Client: Which surface does this minibinder cover on its target, a TIGR04255 family protein from Xanthomonadaceae?

Target: MNLKPAKTAASLVVIGPVNPAMFHPEWFKANDLIRAAEADEAEIKIVSAEITIFKAEWLEVDVRQNRIQLRTTQEPYYPIVRDLMAGCLAALPRVPFDQIGFNWENVYQMPSAETYHALGHRLAPKGEWGDSLVNPGLVSLTIRSERGDGRDGFRNFTVKPNLKSNVDYEVILTVNDHVSFIDEKPQTSELVRECILEYWDRSRADFDAVANDVMRQS

Starting binder: MIKYFTKVSDAKDYLIDKYLDVVDYLLNDTSPEPISEEERKKENLEIINKLKDELIDFIKRLESGDKEAIKELNKKYNPWFGSDKVKDLPE

Backbone model:
């Protein structure tokens, strides 16, 4: 049996030198990257040379001097995040973006304390730690996968309890699916854009397959 | 959205509130990245400190009666910020 996640999120990160102050909601509106209403109603946390953060109806934007991050918690907007980042790259053709992070998140409400603890025992058996630990428990487990698709990079899968939640027995599963074009000079930005458009659906499908295996209840 | 500021006290209160909101965001940042959690926390602390220094310097200008500081704030945080169309400020 496969648990269904209670919440999901997707985020897309591209690495390259940018001026965060440029990424005001009006810049997105002026480049037809988001709807006028979304830009006009955006909740701006900060727009500065160090960092820009704003939130719109479905979109969270976080821009640092070395990266752009776009995030949504609403599954109908997952393809829109893909297209939005591709549009940002098209609007910034001279910026040498050279790395991508495809990030998928599932949050599970485990059915019981028993299933929650059984997951921890299965993923991190404590027998090898001897008898000296008092009430040991899994805090975080990260497994790095090499890429098998000929692209440079890695995939880091992390499972951990959500200890900051006010909901008992919540587990978070994530992947940082990282692709690098550092060695593919010149024109790394176009390669990044093409990869985003080509790989997005497969990245999600691969995460879903791993999630079904990790969270299986048999 | 942000309104135009004509009083130093209003501008100071706004800037402090926004800074504290950004600090809260960065202290709770769980964004996945190709860098370690330790490196992310270090980066976030560096941003917090740089923003604090900028805030302190800007508040000193506001307290000294620098009217150009209020104009800069309104231009930067006006909903039309980043466009060629900067509105005249009321005196």
């Amino acid at each position: 049996m496969n648990l269904k996640p209670a919440k999901t999120a997707a985020s897309l990160v591209v690495i390259g030198p940018v001026n965060p102050a440029m990424f005001h909601p009006e810049w997105f509106k002026a480049n037809d990257l988001i709807r006028a209403a979304e830009a006009d109603e955006a909740e701006i946390k900060i727009v500065s040379a160090e960092i820009t953060i704003f939130k719109a109806e479905w979109l969270e934007v976080d821009v640092r001097q070395n990266r752009i991050q776009l995030r949504t918690t609403q599954e109908p907007y997952y393809p829109i995040v893909r297209d939005l980042m591709a549009g940002c790259l098209a609007a910034l053709p001279r910026v040498p973006f050279d790395q991508i992070g495809f990030n998928w998140e599932n949050v599970y409400q485990m059915p019981s304390a028993e299933t929650y603890h059984a997951l921890g025992h299965r993923l991190a058996p404590k027998g090898e730690w001897g008898d000296s630990l008092v009430n040991p428990g899994l805090v975080s487990l990260t497994i790095r996968s090499e890429r098998g698709d000929g692209r440079d990079g890695f995939r880091n899968f992390t499972v951990k309890p959500n200890l900051k939640s006010n909901v008992d027995y919540e587990v978070i599963l994530t992947v940082n699916d990282h692709v690098s074009f550092i060695d593919e000079k010149p024109q790394t930005s176009e390669l990044v854009r093409e990869c985003i458009l080509e790989y997005w659906d497969r990245s999600r499908a691969d995460f879903d397959a791993v999630a079904n295996d990790v969270m299986r209840q048999s | 959205m942000i309104k135009y500021f004509t009083k130093v006290s209003d501008a100071k209160d706004y800037l402090i509130d926004k800074y504290l909101d950004v600090v809260d965001y960065l202290l709770n940042d769980t964004s996945p990245e190709p860098i370690s959690e330790e490196e992310r926390k270090k980066e976030n602390l560096e941003i917090i400190n740089k923003l604090k220094d900028e805030l302190i310097d800007f508040i000193k200008r506001l307290e000294s009666g620098d009217k150009e500081a209020i104009k800069e704030l309104n231009k930067k945080y006006n909903p039309w910020f980043g466009s060629d169309k900067v509105k005249d400020l009321p005196e």

Consultant: Mostly exposed strands. Two binder helices cover the target's hydrophobic Ile46, Ile51 and Ile53, while acidic binder residues meet target Arg64 and Arg67. All structures and binding effects here are predictions, not measurements.

Client: What about Leu26Val with Tyr77Trp? Binder Leu26, in helix 1, grazes target Ile51 and Arg64; Tyr77, in helix 3, grazes Ile46 and Val47.

Consultant: The mutant ranks about level, so the start remains the incumbent. Trp77 reaches target His24, but the binder shifts and its Glu43 loses a salt bridge to target Arg64, perhaps cancelling any gain.

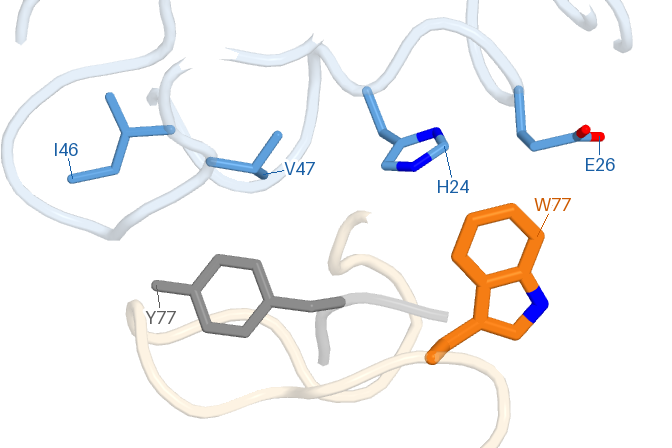
Tyr77Trp near target His24, Ile46 and Val47, with the old side chain gray, the new orange and target residues blue. Throughout, dashed lines are the polar contacts of just the one model drawn; the text follows the consensus of the predictions, so the two can differ.

Client: And Lys52Phe in helix 2 with Ser83Lys in a loop? Neither original residue keeps contact with the target.

Consultant: This ranks better, and both edits carry forward. Neither new residue engages the target either, though binder Tyr19 now meets target Ile46, and binder Leu51 meets target Ile51. Any effect is probably indirect; the contacts don't single out either edit.

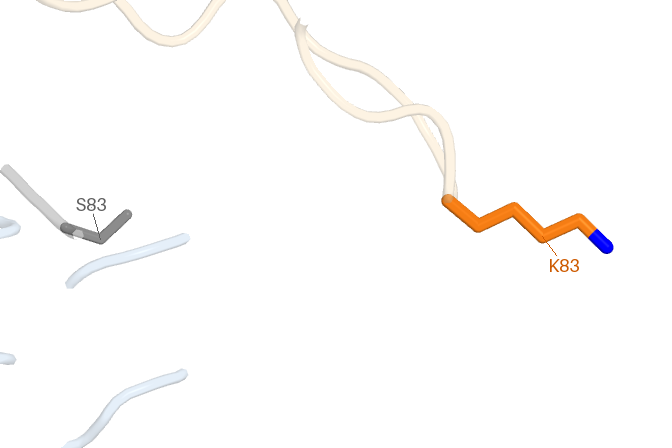
Ser83Lys, with the old binder overlaid on the new pose and no target residue close enough to draw.

Client: How do Ser31Ala and Lys76Pro fare? Loop residue Ser31 brushes target Gln69; Lys76, in helix 3, hydrogen-bonds through its backbone to target His24, and also to Val47's backbone.

Consultant: They come out behind in the prediction. Ala31 still brushes Gln69, but Pro76 loses its partners and the binder moves. Proline lacks a backbone NH and may distort the helix.

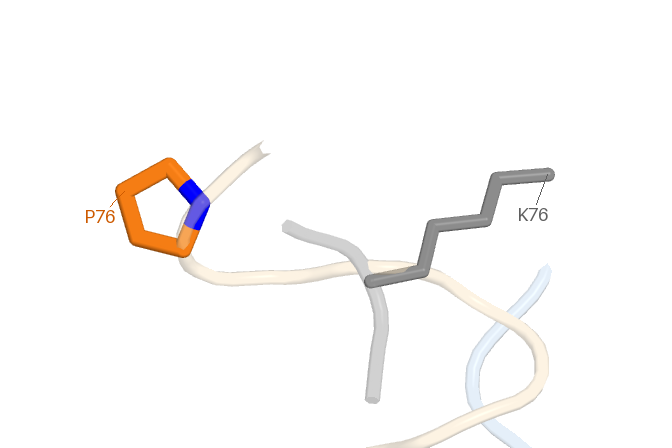
Lys76Pro, with the old binder overlaid on the new pose and no target residue within drawing range.

Client: Take Asp29Asn with Lys76Arg. Loop residue Asp29 forms a salt bridge with target Arg64, and Lys76 holds target His24 and Val47.

Consultant: The mutant ranks far worse. Arg76 keeps those contacts, while Asn29 offers Arg64 only a neutral hydrogen bond. The lost charge pairing plausibly matters, though binder Tyr77 also loses a hydrogen bond to target Val47.

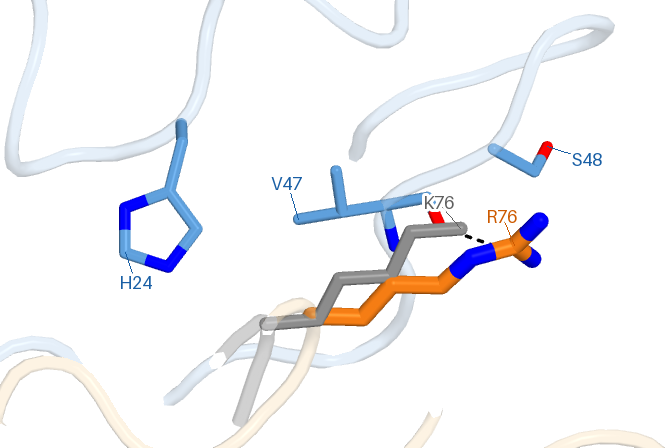
Lys76Arg beside target His24, Val47 and Ser48.

Client: What of Glu33Tyr with Pro79Leu? In the incumbent, loop residue Glu33 only skims target Asn176, and Pro79, in a strand, has no lasting partner.

Consultant: The pair is predicted to improve binding and joins the incumbent. Tyr33 nestles against target Val13, Ile15, Arg67 and Gly101 and hydrogen-bonds to Asn176 and His178, while binder Ile35 gains target Phe154. A ring with a hydroxyl suits this partly greasy, partly polar patch. Leu79 stays clear of the target, so tyrosine is the likelier cause, although the edits aren't separated.

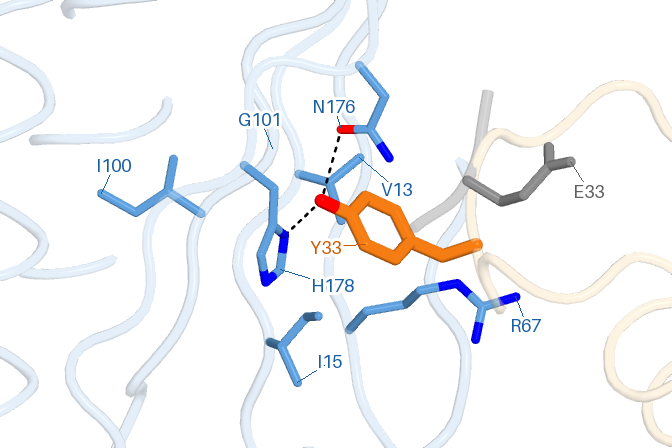
Glu33Tyr among target Val13, Ile15, Arg67, Asn176 and His178.

Client: Suppose we pair Pro32Thr with Lys75Asn. Loop residue Pro32 rests on target Asn103; Lys75, in helix 3, just reaches target His24.

Consultant: That ranks worse. Thr32 hydrogen-bonds to target Asn176, Asn75 is disengaged, and the binder resettles, losing Tyr33's backbone hydrogen bond to target Arg67. Proline's rigidity may help position the loop.

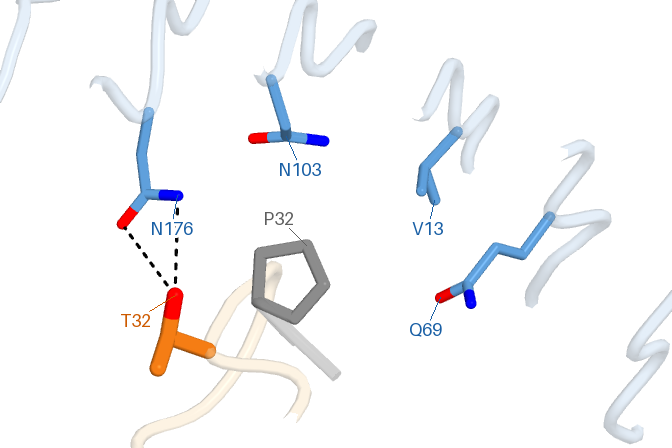
Pro32Thr near target Val13, Gln69, Asn103 and Asn176.

Client: And Tyr33Lys with Ile35Val, in that same loop? Tyr33 fills the patch around target Ile15 and His178, and Ile35 leans on target Phe154.

Consultant: They are predicted to impair binding greatly. Lys33 gives up the ring's packing and brings positive charge near target Arg64 and Arg67. Val35 loses Phe154, and binder Glu43 loses both salt bridges. Repulsion probably compounds the lost packing.

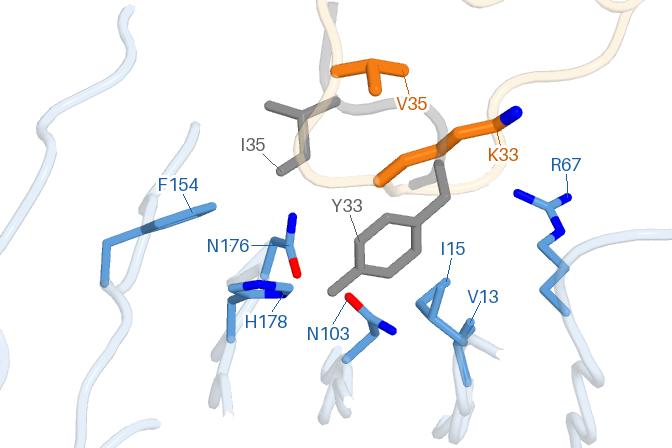
Tyr33Lys and Ile35Val near target Ile15, Arg67, Phe154 and His178.

Client: What happens with Lys50Gln and Leu51Met in helix 2? Lys50 forms a salt bridge with target Glu50, and Leu51 lies against target Ile46 and Ile51.

Consultant: In the prediction, this mutant comes out behind. Neutral Gln50 hardly reaches Glu50, and Met51 keeps only Ile46. Either the lost charge pair or the reduced hydrophobic cover could be responsible.

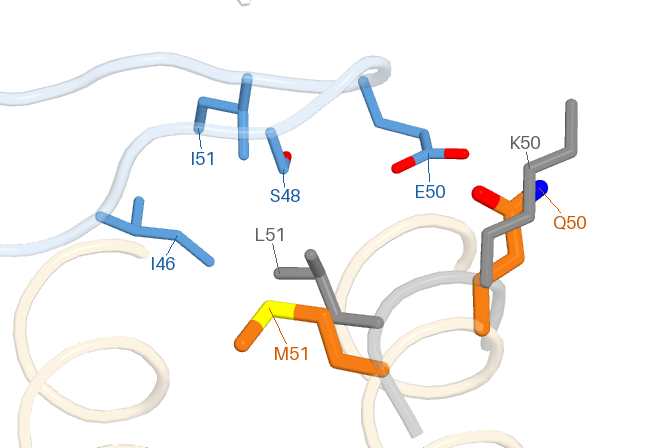
Leu51Met and Lys50Gln near target Ile46, Glu50 and Ile51.

Client: Consider Glu43Asp with Tyr77Ile. Glu43, in helix 2, bridges target Arg64 and Arg67; Tyr77 now covers target Ile44, Ile46 and Val47 and hydrogen-bonds to Val47's backbone.

Consultant: It ranks worse. Both replacements lose contact, and the binder shifts. Aspartate keeps the charge but seems too short, while isoleucine lacks tyrosine's broad ring and hydroxyl.

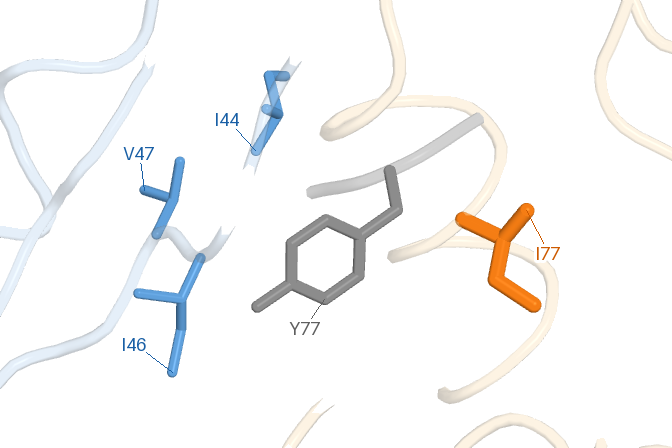
Tyr77Ile near target Ile44, Ile46 and Val47.

Client: How about Pro34Glu with Glu54Leu? Loop residue Pro34 lightly touches target Arg67, as Glu54, in helix 2, does target Ser48.

Consultant: The prediction puts them far behind. Glu34 meets target His178 and Leu54 finds no partner. The binder repositions, separating its Tyr33 from target Val13 and its Tyr19 from target Ile46. Pro34 may matter more for loop shape than for direct contact.

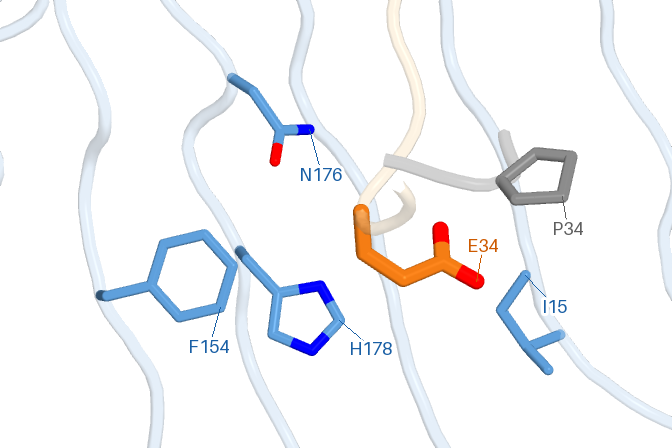
Pro34Glu near target Ile15, Phe154, Asn176 and His178, with the old binder overlaid on the new pose.

Client: And Pro32Thr with Glu43Leu? Pro32 sits against target Asn103, while Glu43 pairs with the two target arginines.

Consultant: This mutant ranks far worse. Thr32 merely grazes target Asn176, Leu43 cannot form salt bridges, and binder Tyr33 loses hydrogen bonds to target Arg67 and Asn176. The fall exceeds that of the earlier Pro32Thr mutant, suggesting the acid matters, though the accompanying edits differ.

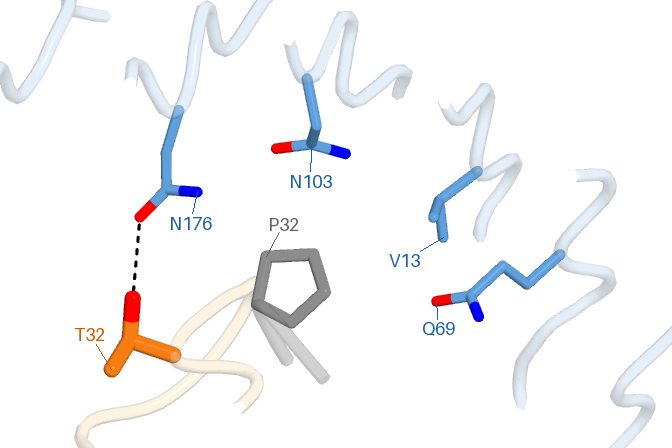
Pro32Thr beside target Gln69, Asn103 and Asn176.

Client: What do Lys50Arg and Lys76Asn do? Lys50 pairs with target Glu50; Lys76 contacts target His24 and Val47.

Consultant: They are predicted to impair binding. Arg50 preserves the salt bridge, but Asn76 disengages, and binder Tyr19 and Leu51 lose target Ile46 and Ile51, respectively. That points toward position 76, without isolating it.

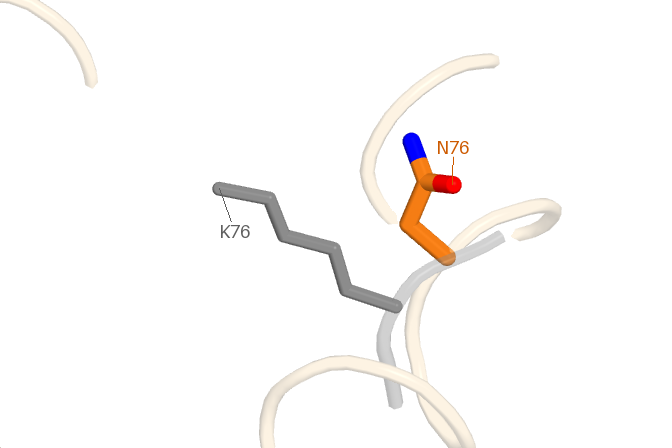
Lys76Asn, with the old binder overlaid on the new pose and no target residue near enough to show.

Client: Take Lys18Asn with Leu51His. Lys18, in helix 1, hydrogen-bonds to the backbone of target Ile44 and Lys45; Leu51 covers target Ile46 and Ile51.

Consultant: The mutant comes out far behind in the prediction. Asn18 keeps Lys45 but loses Ile44. His51 retains Ile46 and hydrogen-bonds to target Glu50, but loses Ile51. The new bond apparently can't offset shorter reach at 18 and greater polarity beside the isoleucines.

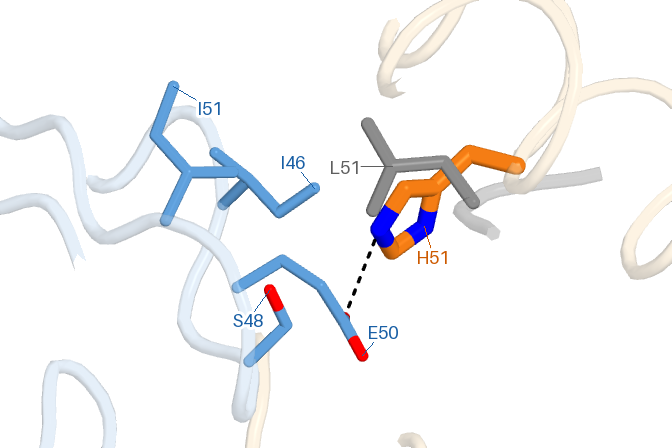
Leu51His near target Ile46, Ser48, Glu50 and Ile51.

Client: And Ile35Val with Lys76Arg? Ile35 touches target Phe154, and Lys76 engages target His24 and Val47.

Consultant: Together they rank worse. Val35 keeps Phe154 this time, whereas Arg76 loses its partners as the binder moves. Each edit behaved differently in its earlier pairing, so the contacts don't settle which is costly.

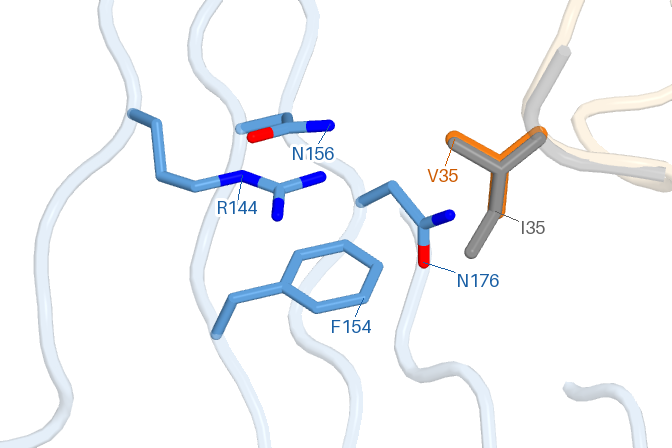
Ile35Val near target Arg144, Phe154, Asn156 and Asn176.

Client: What about Pro34Val with Glu43Asp? Pro34 skims target Arg67, and Glu43 bridges target Arg64 and Arg67.

Consultant: These are predicted to impair binding severely. Neither replacement holds the target, and binder Tyr33 loses hydrogen bonds to target Arg67 and Asn176. Aspartate again seems to fall short, and removing proline may loosen the loop.

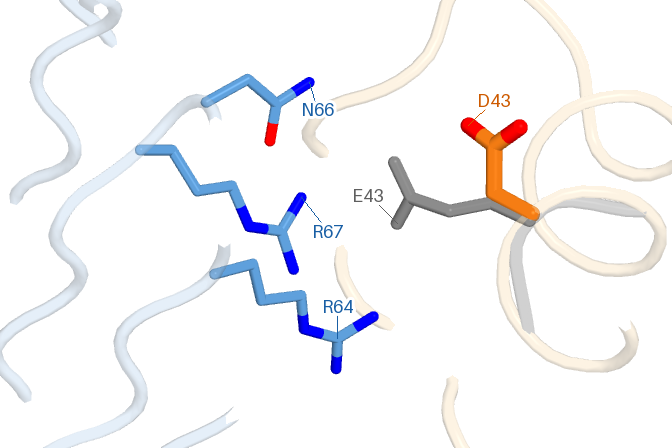
Glu43Asp near target Arg64, Asn66 and Arg67.

Client: Which design is best overall?

Consultant: The one carrying Glu33Tyr, Lys52Phe, Pro79Leu and Ser83Lys. It ranks far better than the start, with a confidently predicted interface.

Final binder: MIKYFTKVSDAKDYLIDKYLDVVDYLLNDTSPYPISEEERKKENLEIINKLFDELIDFIKRLESGDKEAIKELNKKYNLWFGKDKVKDLPE

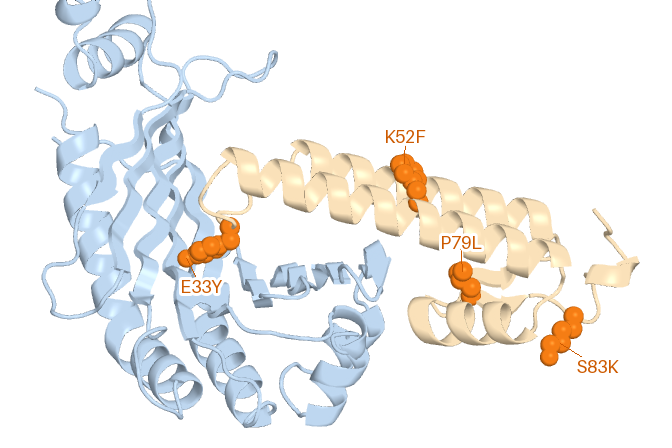
The final complex, with the target pale blue, the binder pale orange and side chains that differ from the start as orange spheres.

Client: So what does this target want from a binder?

Consultant: The predictions favor tyrosine at binder position 33, filling the patch around target Ile15, Asn176 and His178, with prolines on either side and Ile35 against target Phe154. Target Arg64 and Arg67 suit acids that reach them: Asp29 for the former, Glu43 for both. The hydrophobic stretch around target Ile46 suits binder Tyr19, Val22, Leu51 and Tyr77. Binder Lys18 and Lys76 hydrogen-bond to the target's backbone, and a positive residue at 50 complements target Glu50.

They disfavor positive charge at 33, neutralizing either acid, shortening Glu43, replacing those prolines or Lys76, and putting a polar residue at 51. Since every edit comes paired with another, each single-position preference remains an inference.